Interviewer: The target is a lipid/polyisoprenoid-binding YceI-like domain-containing protein from Flavobacteriaceae, possibly just one domain of it: MKNTYILLLCLFLTTLVSGQERFLTKTGTISFFSKLPLENIQAENSQVLSIVDATSGQMAIAILMQSFLFEKALMQEHFNENYVESDKYPKATFKGNIIDFKSIGVVEKKVQVVGMLEIHNESIEITIDALATKTADTLVMTGAFYINLSDFAVDIPSIVRNKIAQKIKISFLFNHKPYKK

The starting design is a 93-residue minibinder: EEEVIEVDYERDEDGRLVVTFEFIGETYTLIIYQDEDGDYRYELYDSNGNLVDDDSLLLIFDLDKDNDGTYTYFLYIRKGKHFLILEVRDRDR

The predicted pose of the binder on its target:
């Protein structure tokens, strides 16, 4: 009888350890910066949703374009109305994989993240370098990469085209916590 | 603070998983299915039966294959400061 209970308990415990662990943040930070002769363009979004499968390293990110904050309200208006057209395309997404995810530990490690980035209804495969650390209680990922606005069909009006950089630096900081701890 | 709910499902005439749930006082219907290529897809409907197209609503859909070969589906939903994780375990075996 006790052996039967021990066996059932062991089976119960193994089913509870199934691959339901996730790392999650609702406050991921993405910023972009473009240096121009007369005025730098800078925006930050600290409401980015990011989820990472703790077993596979699969990653999904959702970004609300209207959550990007600019220092100048007119630039924020132009960004939303004329550049990314956030009324038509309110969200950007990323879905991909963290390469060598299982090797990430408490010592900071450079890893690659490969996936599909969708902005302005255009999807481009990208490879991003990230610095990652992982503990039982956190997965921190940070890094930077560049995008070309033309790859995402972002149309810059001709009167300002020479004043706005076509290549934009994107920086990110995601401090995930366990969803299923 | 996060809210996590595990919900039961029904299957429709086409074999798709159909789940209803509440979020911020509104009832939603989630439909989960495989497309022609075998990829898992979802559709989310509001209480009026319209496909959800709320600009303020962030959604991530994901799935995991459990050790016994069944699937668990996840829908992560954010609207403002409200956040819900919906777990749907396919126990149809």
């Amino acid at each position: 009888m006790k052996n039967t209970y021990i066996l059932l308990l062991c089976l119960f415990l193994t089913t509870l350890v199934s691959g339901q662990e996730r790392f999650l943040t609702k406050t991921g930070t993405i910023s972009f910066f473009s240096k121009l002769p007369l005025e730098n363009i800078q925006a930050e979004n600290s409401q980015v949703l990011s989820i990472v499968d703790a077993t596979s390293g699969q990653m999904a990110i959702a970004i609300l374009m209207q959550s990007f904050l600019f220092e100048k309200a007119l630039m924020q208006e132009h960004f939303n109305e004329n550049y990314v057209e956030s009324d038509k395309y309110p969200k950007a997404t990323f879905k991909g994989n963290i390469i060598d995810f299982k090797s990430i530990g408490v010592v900071e490690k450079k890893v690659q993240v490969v996936g599909m980035l969708e902005i302005h209804n255009e999807s481009i495969e990208i490879t991003i370098d990230a610095l990652a650390t992982k503990t039982a209680d956190t997965l921190v990922m940070t890094g930077a990469f560049y995008i070309n606005l033309s790859d995402f069909a972002v149309d810059i009006p001709s009167i300002v085209r020479n004043k706005i950089a076509q290549k934009i630096k994107i920086s990110f900081l995601f401090n995930h916590k366990p969803y299923k701890k | 603070e996060e809210e996590v709910i595990e919900v039961d499902y029904e299957r429709d005439e086409d074999g798709r998983l159909v789940v209803t749930f509440e979020f911020i006082g509104e009832t939603y219907t989630l439909i989960i299915y495989q497309d022609e290529d075998g990829d898992y897809r979802y559709e989310l409907y509001d209480s009026n039966g319209n496909l959800v197209d709320d600009d303020s609503l962030l959604l991530i859909f994901d799935l995991d294959k459990d050790n016994d070969g069944t699937y668990t589906y996840f829908l992560y939903i954010r609207k403002g400061k409200h956040f819900l994780i919906l777990e749907v375990r396919d126990r149809d075996r």

How does it sit on the target?

Designer: The predictions find no reliable placement for it. None of these binders has been made or tested, so every structure and outcome is computed.

Interviewer: Would you expect Glu2Asp with Glu87Arg to help it engage the target?

Designer: Yes, the pair should help, and the binder now has a definite pose. Its Asp2, in a loop, forms a salt bridge with target Lys26. Its Arg87, on strand 7, lies against target Lys181 and hydrogen-bonds to that residue's backbone, which glutamate is ill equipped to do. Neither change can be credited alone, and both carry forward in the incumbent, the best design so far.

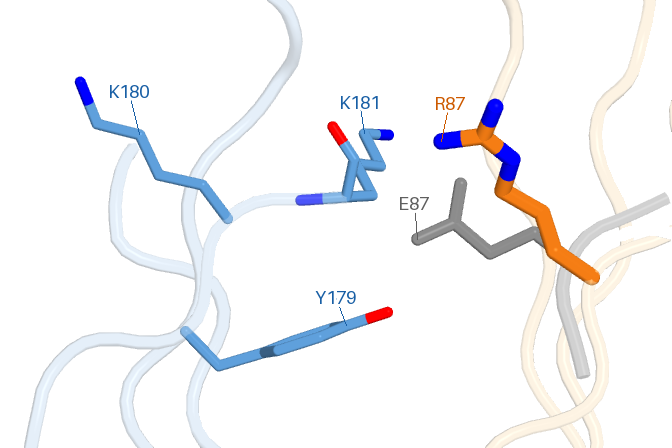
Glu87Arg beside target Tyr179, Lys180 and Lys181, with the old side chain gray, the new one orange and target residues blue. These views use one predicted model apiece and draw its polar contacts as dashes; the text counts only contacts that most of the models share.

Interviewer: Does it bind better with Ile60Met and Arg87Glu?

Designer: No, it is predicted to bind worse. The binder's Ile60, on strand 5, nestles among target Leu49, Ile51, Ala60, Ile61 and Ala62. Methionine is more flexible, glutamate gives up arginine's hydrogen-bond donors, and either could explain why the pose becomes uncertain.

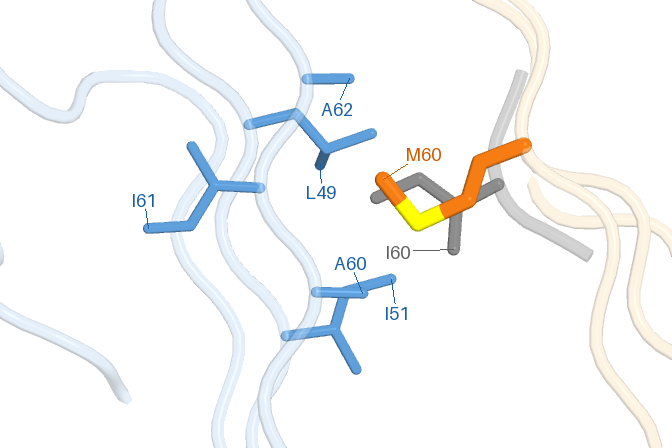
Ile60Met with target Leu49, Ile51, Ala60, Ile61 and Ala62.

Interviewer: Is the variant with Ile85Leu and Arg87Asn a stronger binder than the incumbent?

Designer: No, far weaker in the predictions, with no dependable pose. The binder's Ile85, on strand 7, rests against target Tyr179. Leucine branches differently and favors strands less, while asparagine may be too short to reach target Lys181.

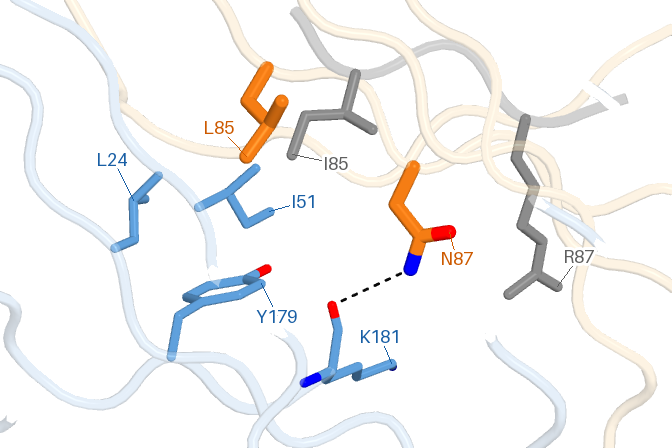
Ile85Leu and Arg87Asn with target Leu24, Ile51, Tyr179 and Lys181.

Interviewer: Hypothetically, would Ile32Val make binding worse or better?

Designer: Neither, as modelled. This position on the binder's strand 3 makes no consistent contact with the target before or after, and both residues suit a strand. The incumbent keeps isoleucine.

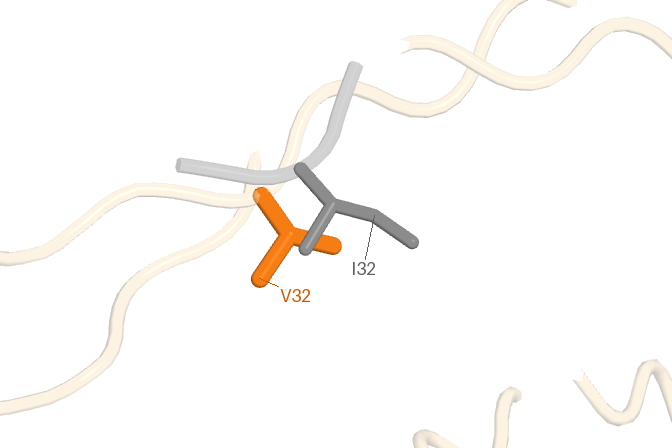
Ile32Val, with no target residue near enough to draw.

Interviewer: True or false: with Asp66Met and Tyr76Asn, it no longer binds as well as the incumbent.

Designer: True, predicted binding is much poorer and the placement uncertain. The binder's Asp66, on strand 5, hydrogen-bonds to target Gln20, and its Tyr76, on strand 6, covers target Ile51. Methionine is a poor hydrogen-bond partner, and asparagine has no broad hydrophobic face, so both contacts are plausible casualties.

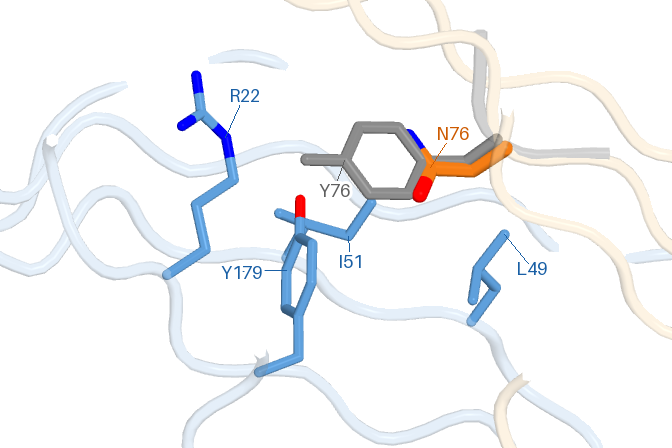
Tyr76Asn with target Arg22, Leu49, Ile51 and Tyr179.

Interviewer: Would you expect Ile60Thr to help engagement?

Designer: No, it should hinder it severely, and this change alone unsettles the pose. Threonine keeps isoleucine's branching but is smaller and carries a hydroxyl. I infer that the target's patch around Leu49, Ile51 and Ala62 needs fuller, wholly nonpolar cover.

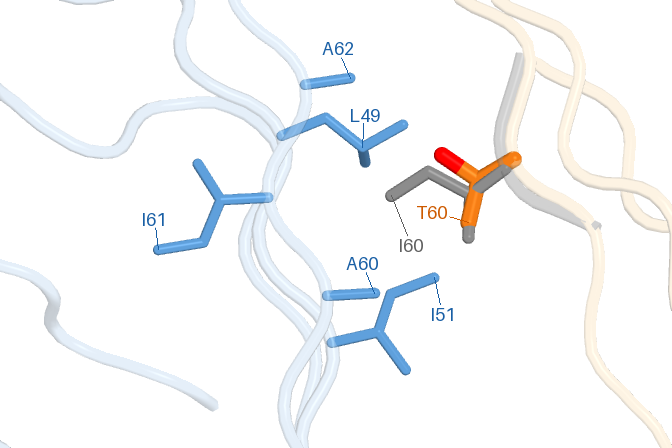
Ile60Thr laid onto the incumbent's pose, with target Leu49, Ile51, Ala60, Ile61 and Ala62.

Interviewer: Does it bind better with Ile60Trp and Asp64Leu?

Designer: No, far worse by prediction, with no trustworthy pose. Tryptophan may be too bulky for the patch isoleucine covers. The binder's Asp64, also on strand 5, touches target Gln20 and forms a salt bridge with target Arg22. Leucine would remove a likely repulsion from nearby target Asp53, but also that bridge.

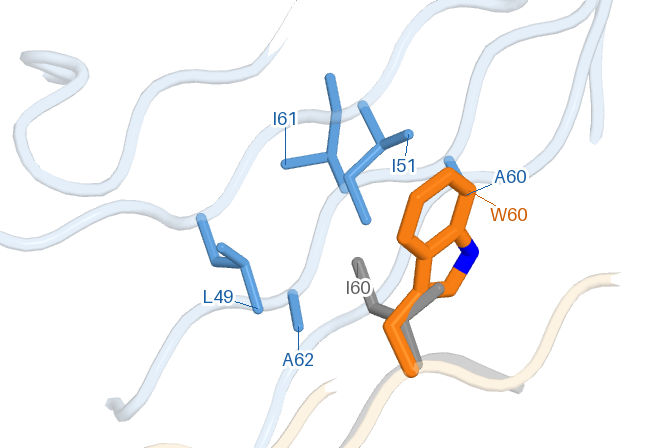
Ile60Trp laid onto the incumbent's pose, with target Leu49, Ile51, Ala60, Ile61 and Ala62.

Interviewer: Is the variant with Asp64Trp and Arg87Gln stronger than the incumbent?

Designer: No, it is computed to be much weaker and cannot be placed reliably. Tryptophan offers target Arg22 no countercharge, and glutamine has less reach than arginine toward target Lys181. Their separate effects are unknown.

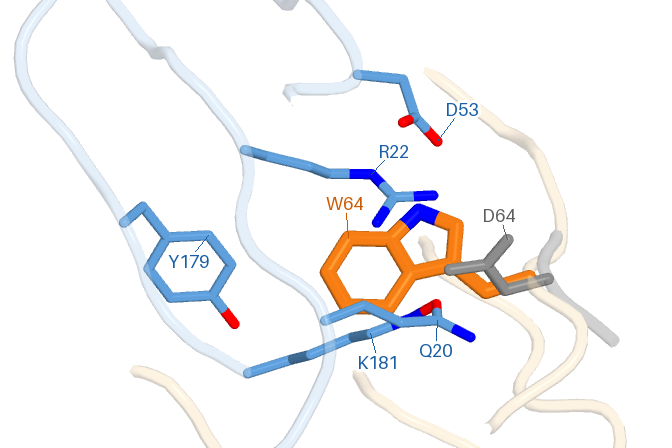
Asp64Trp laid onto the incumbent's pose, with target Gln20, Arg22, Asp53, Tyr179 and Lys181.

Interviewer: Would Tyr76Met with Phe83Glu make binding worse or better?

Designer: Much worse, the predictions say, and the pose dissolves. The binder's Phe83, on strand 7, lies across target Leu24, Lys26 and Leu49. Glutamate might pair with the lysine, but would put a charge against the leucines. Methionine meanwhile takes away the ring over target Ile51.

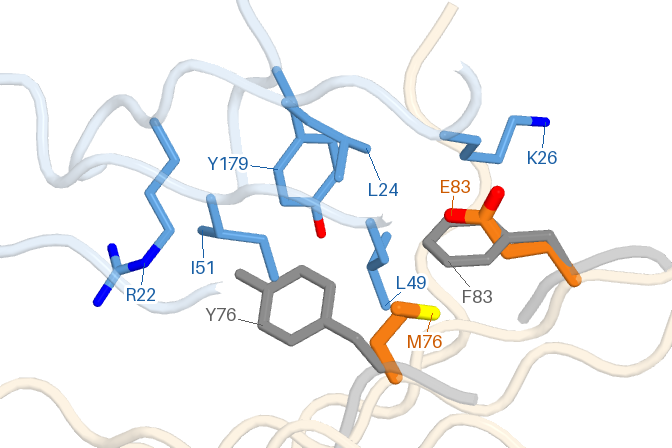
Tyr76Met and Phe83Glu laid onto the incumbent's pose, with target Arg22, Leu24, Lys26, Leu49, Ile51 and Tyr179.

Interviewer: True or false: with Asp2Gln and Leu63Asp, it no longer binds as well as the incumbent.

Designer: True, it is expected to bind far less well, without a settled pose. Neutral glutamine cannot keep the salt bridge to target Lys26. The binder's Leu63 only grazes target Arg22, but aspartate is a poor strand former and might disturb strand 5 itself.

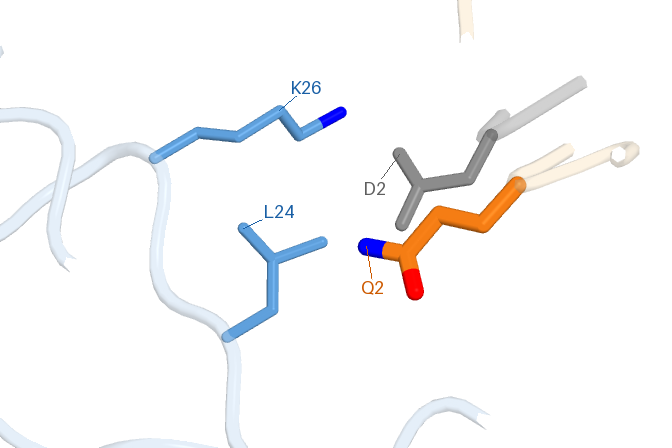
Asp2Gln laid onto the incumbent's pose, with target Leu24 and Lys26.

Interviewer: Would you expect Phe74Tyr to help engagement?

Designer: No, predicted engagement seems unaffected. Either ring, on the binder's strand 6, leans against target Arg22, and the added hydroxyl appears to gain nothing. Phenylalanine stays.

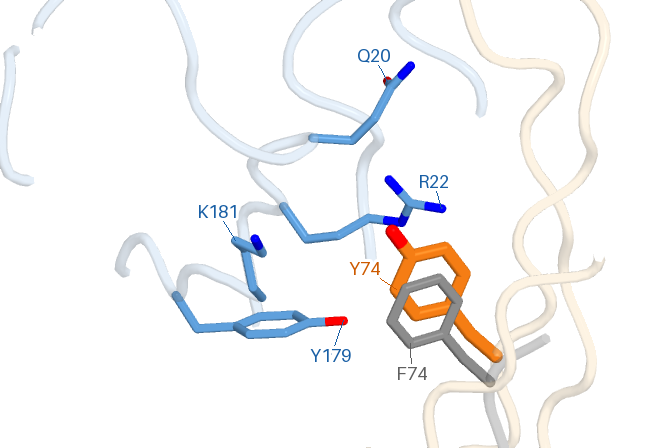
Phe74Tyr with target Gln20, Arg22, Tyr179 and Lys181.

Interviewer: Does it bind better with Ile60Leu and Tyr76Asn?

Designer: No, modelled binding is far worse and the placement doubtful. Both original residues contact target Ile51, so that hydrophobic spot may be left poorly covered. Tyr76Asn also features in an earlier large loss, so this step cannot tell us whether leucine alone is tolerated at binder position 60.

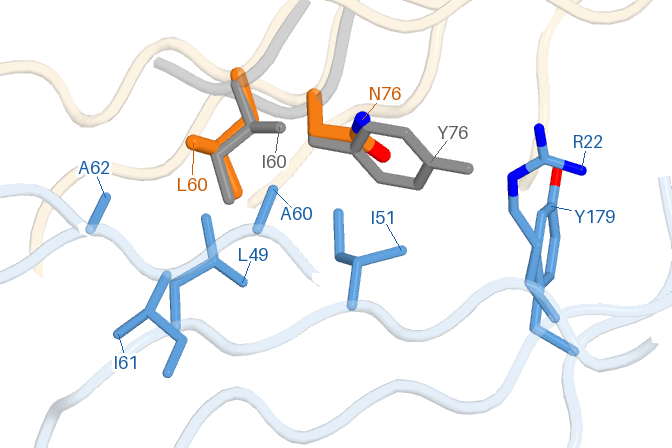
Ile60Leu and Tyr76Asn laid onto the incumbent's pose, with target Arg22, Leu49, Ile51, Ala60, Ile61, Ala62 and Tyr179.

Interviewer: Is the Arg78Lys variant a stronger binder than the incumbent?

Designer: Yes, it is predicted to be far stronger, and it becomes the incumbent. The binder's Arg78, on strand 6, touches target Gln47 and hydrogen-bonds to the backbone there and at target Lys26. Lysine still hydrogen-bonds to Gln47, but now settles against target Lys26 and Leu49. The charge is unchanged, so the gain probably comes from a slimmer side chain fitting this edge of the hydrophobic patch.

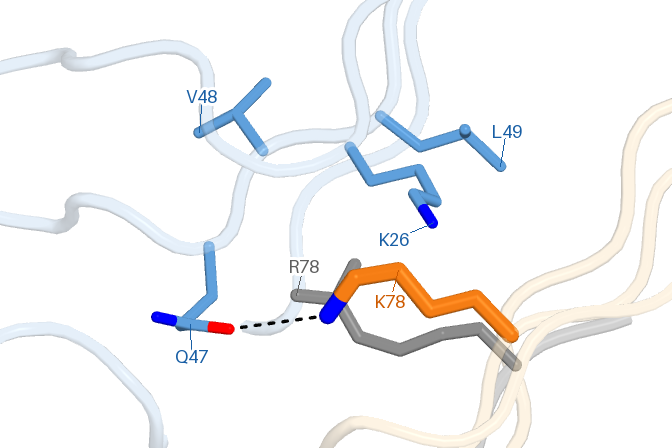
Arg78Lys with target Lys26, Gln47, Val48 and Leu49.

Interviewer: Would Asp62Ile make binding worse or better?

Designer: Much worse, as computed, with no reliable pose. The binder's Asp62, on strand 5, forms a salt bridge with target Arg22, which isoleucine cannot do. In this design that loss apparently goes uncompensated.

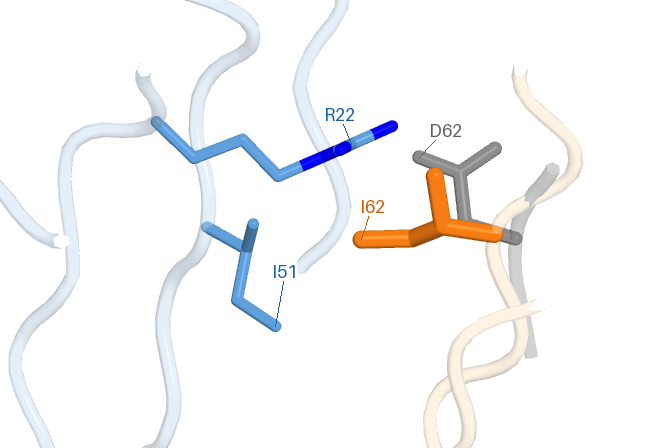
Asp62Ile laid onto the incumbent's pose, with target Arg22 and Ile51.

Interviewer: True or false: with Ser56Asn, it no longer binds as well as the incumbent.

Designer: False, it should bind about as well. This binder loop position brushes target Leu64, and asparagine adds only a glancing contact with target Gln66. Elsewhere the bridge from binder Asp2 to target Lys26 disappears, suggesting it is not always essential. The change is not kept.

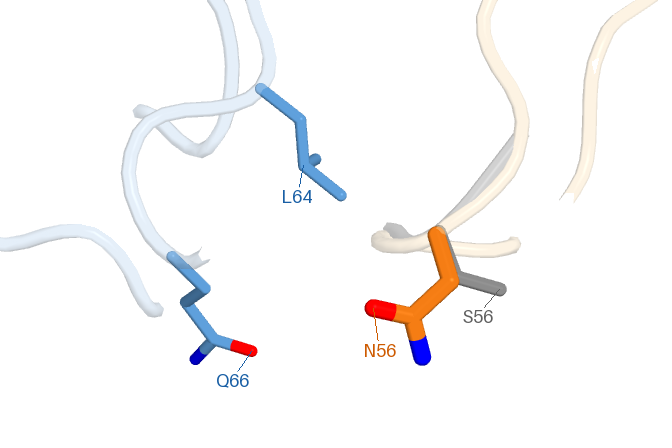
Ser56Asn with target Leu64 and Gln66.

Interviewer: Would you expect Asp2Ser with Ile85Glu to help engagement?

Designer: No, they should hinder it greatly, although a pose survives. Serine hydrogen-bonds to target Lys26 in place of the salt bridge, and glutamate still meets target Tyr179, putting charge where there was hydrocarbon. The binder's Asp62 switches from target Arg22 to Lys95, and its Phe83 picks up target Tyr179, so the interface seems to shift.

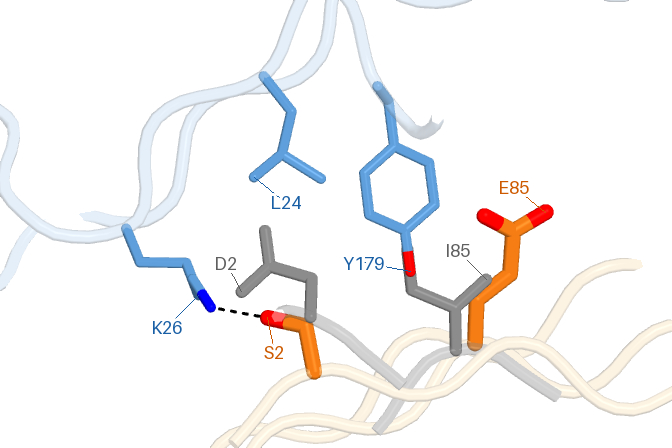
Asp2Ser and Ile85Glu with target Leu24, Lys26 and Tyr179.

Interviewer: Does it bind better with Glu6Met and Ile85Phe?

Designer: No, the prediction is far worse, with no clear placement. The binder's Glu6, in a loop, has no regular target partner. That makes crowding of target Tyr179 by the larger phenylalanine a reasonable suspicion, though the pair cannot prove it.

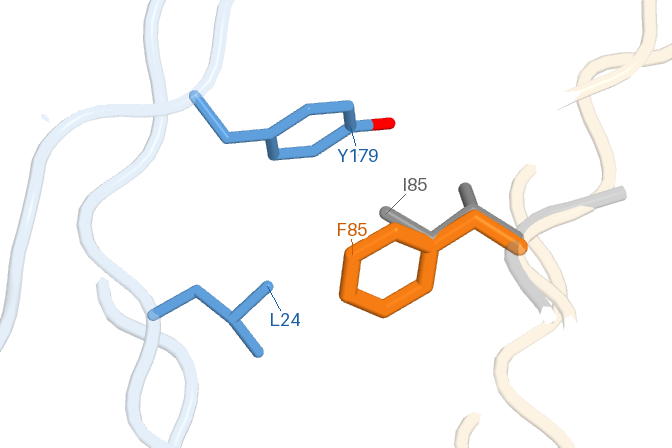
Ile85Phe laid onto the incumbent's pose, with target Leu24 and Tyr179.

Interviewer: Is the variant with Asp62Ile and Lys81Asn stronger than the incumbent?

Designer: Yes, it is predicted to be stronger, and both changes are kept. The binder's Ile62 trades the salt bridge for close contact with target Arg22 and Ile51, extending the hydrophobic cover. Its loop residue Lys81 has no lasting contact, whereas Asn81 just reaches target Gln47. Elsewhere binder Asp2 gains contact with target Leu24, and binder Phe74 leaves target Arg22. Asp62Ile alone is a large predicted loss, so its effect evidently depends on Lys81Asn, though so light a contact does not explain why.

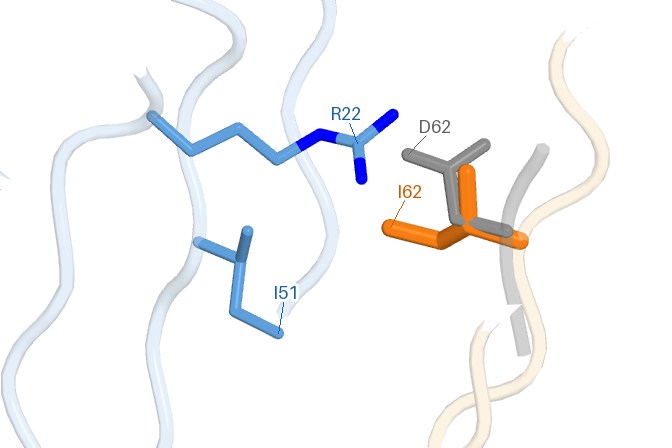
Asp62Ile with target Arg22 and Ile51.

Interviewer: Which design is best overall?

Designer: This one, carrying Glu2Asp, Asp62Ile, Arg78Lys, Lys81Asn and Glu87Arg: EDEVIEVDYERDEDGRLVVTFEFIGETYTLIIYQDEDGDYRYELYDSNGNLVDDDSLLLIFILDKDNDGTYTYFLYIKKGNHFLILRVRDRDR

It is predicted to bind far better than the start, with a well-defined interface built mainly from its strands 5, 6 and 7.

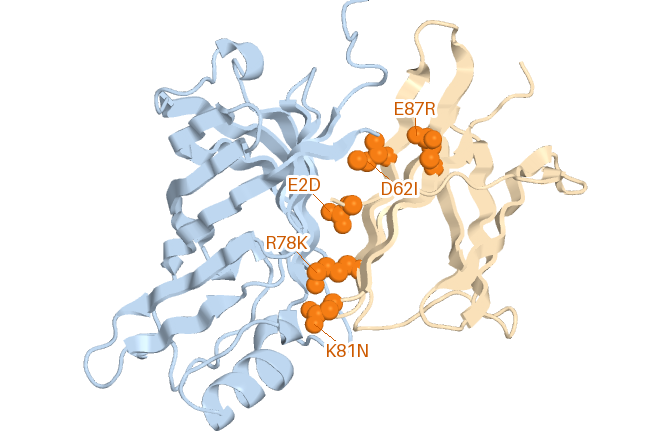
The whole final complex, target pale blue and binder pale orange, with side chains that differ from the start as orange spheres.

Interviewer: What does this target want from a binder?

Designer: The predictions favor a hydrophobic center with well-fitted polar edges. The binder's Ile60 covers the target's patch of Leu49, Ile51 and Ala60 through Ala62, with binder Leu58 alongside reaching target Leu64. Binder Phe83 spans target Leu24 and Leu49, binder Ile85 meets target Tyr179, and binder Tyr76 covers target Ile51 while hydrogen-bonding to target Arg22 and Tyr179.

At the edges they favor lysine over arginine at binder position 78, the clearest single gain. The favored design also has binder Asp2 opposite target Lys26, binder Asp64 bridging target Arg22 and Lys181, and binder Arg87 donating to the Lys181 backbone. Isoleucine at binder position 62 is favored with Asn81 but not with Lys81, while conservative changes at binder positions 32, 56 and 74 make little difference.

They argue against a small polar residue at binder position 60. More tentatively, since the evidence comes from paired changes, they discourage removing the binder's rings at 76 and 83, replacing its Ile85, or giving up its charges at 64 and 87.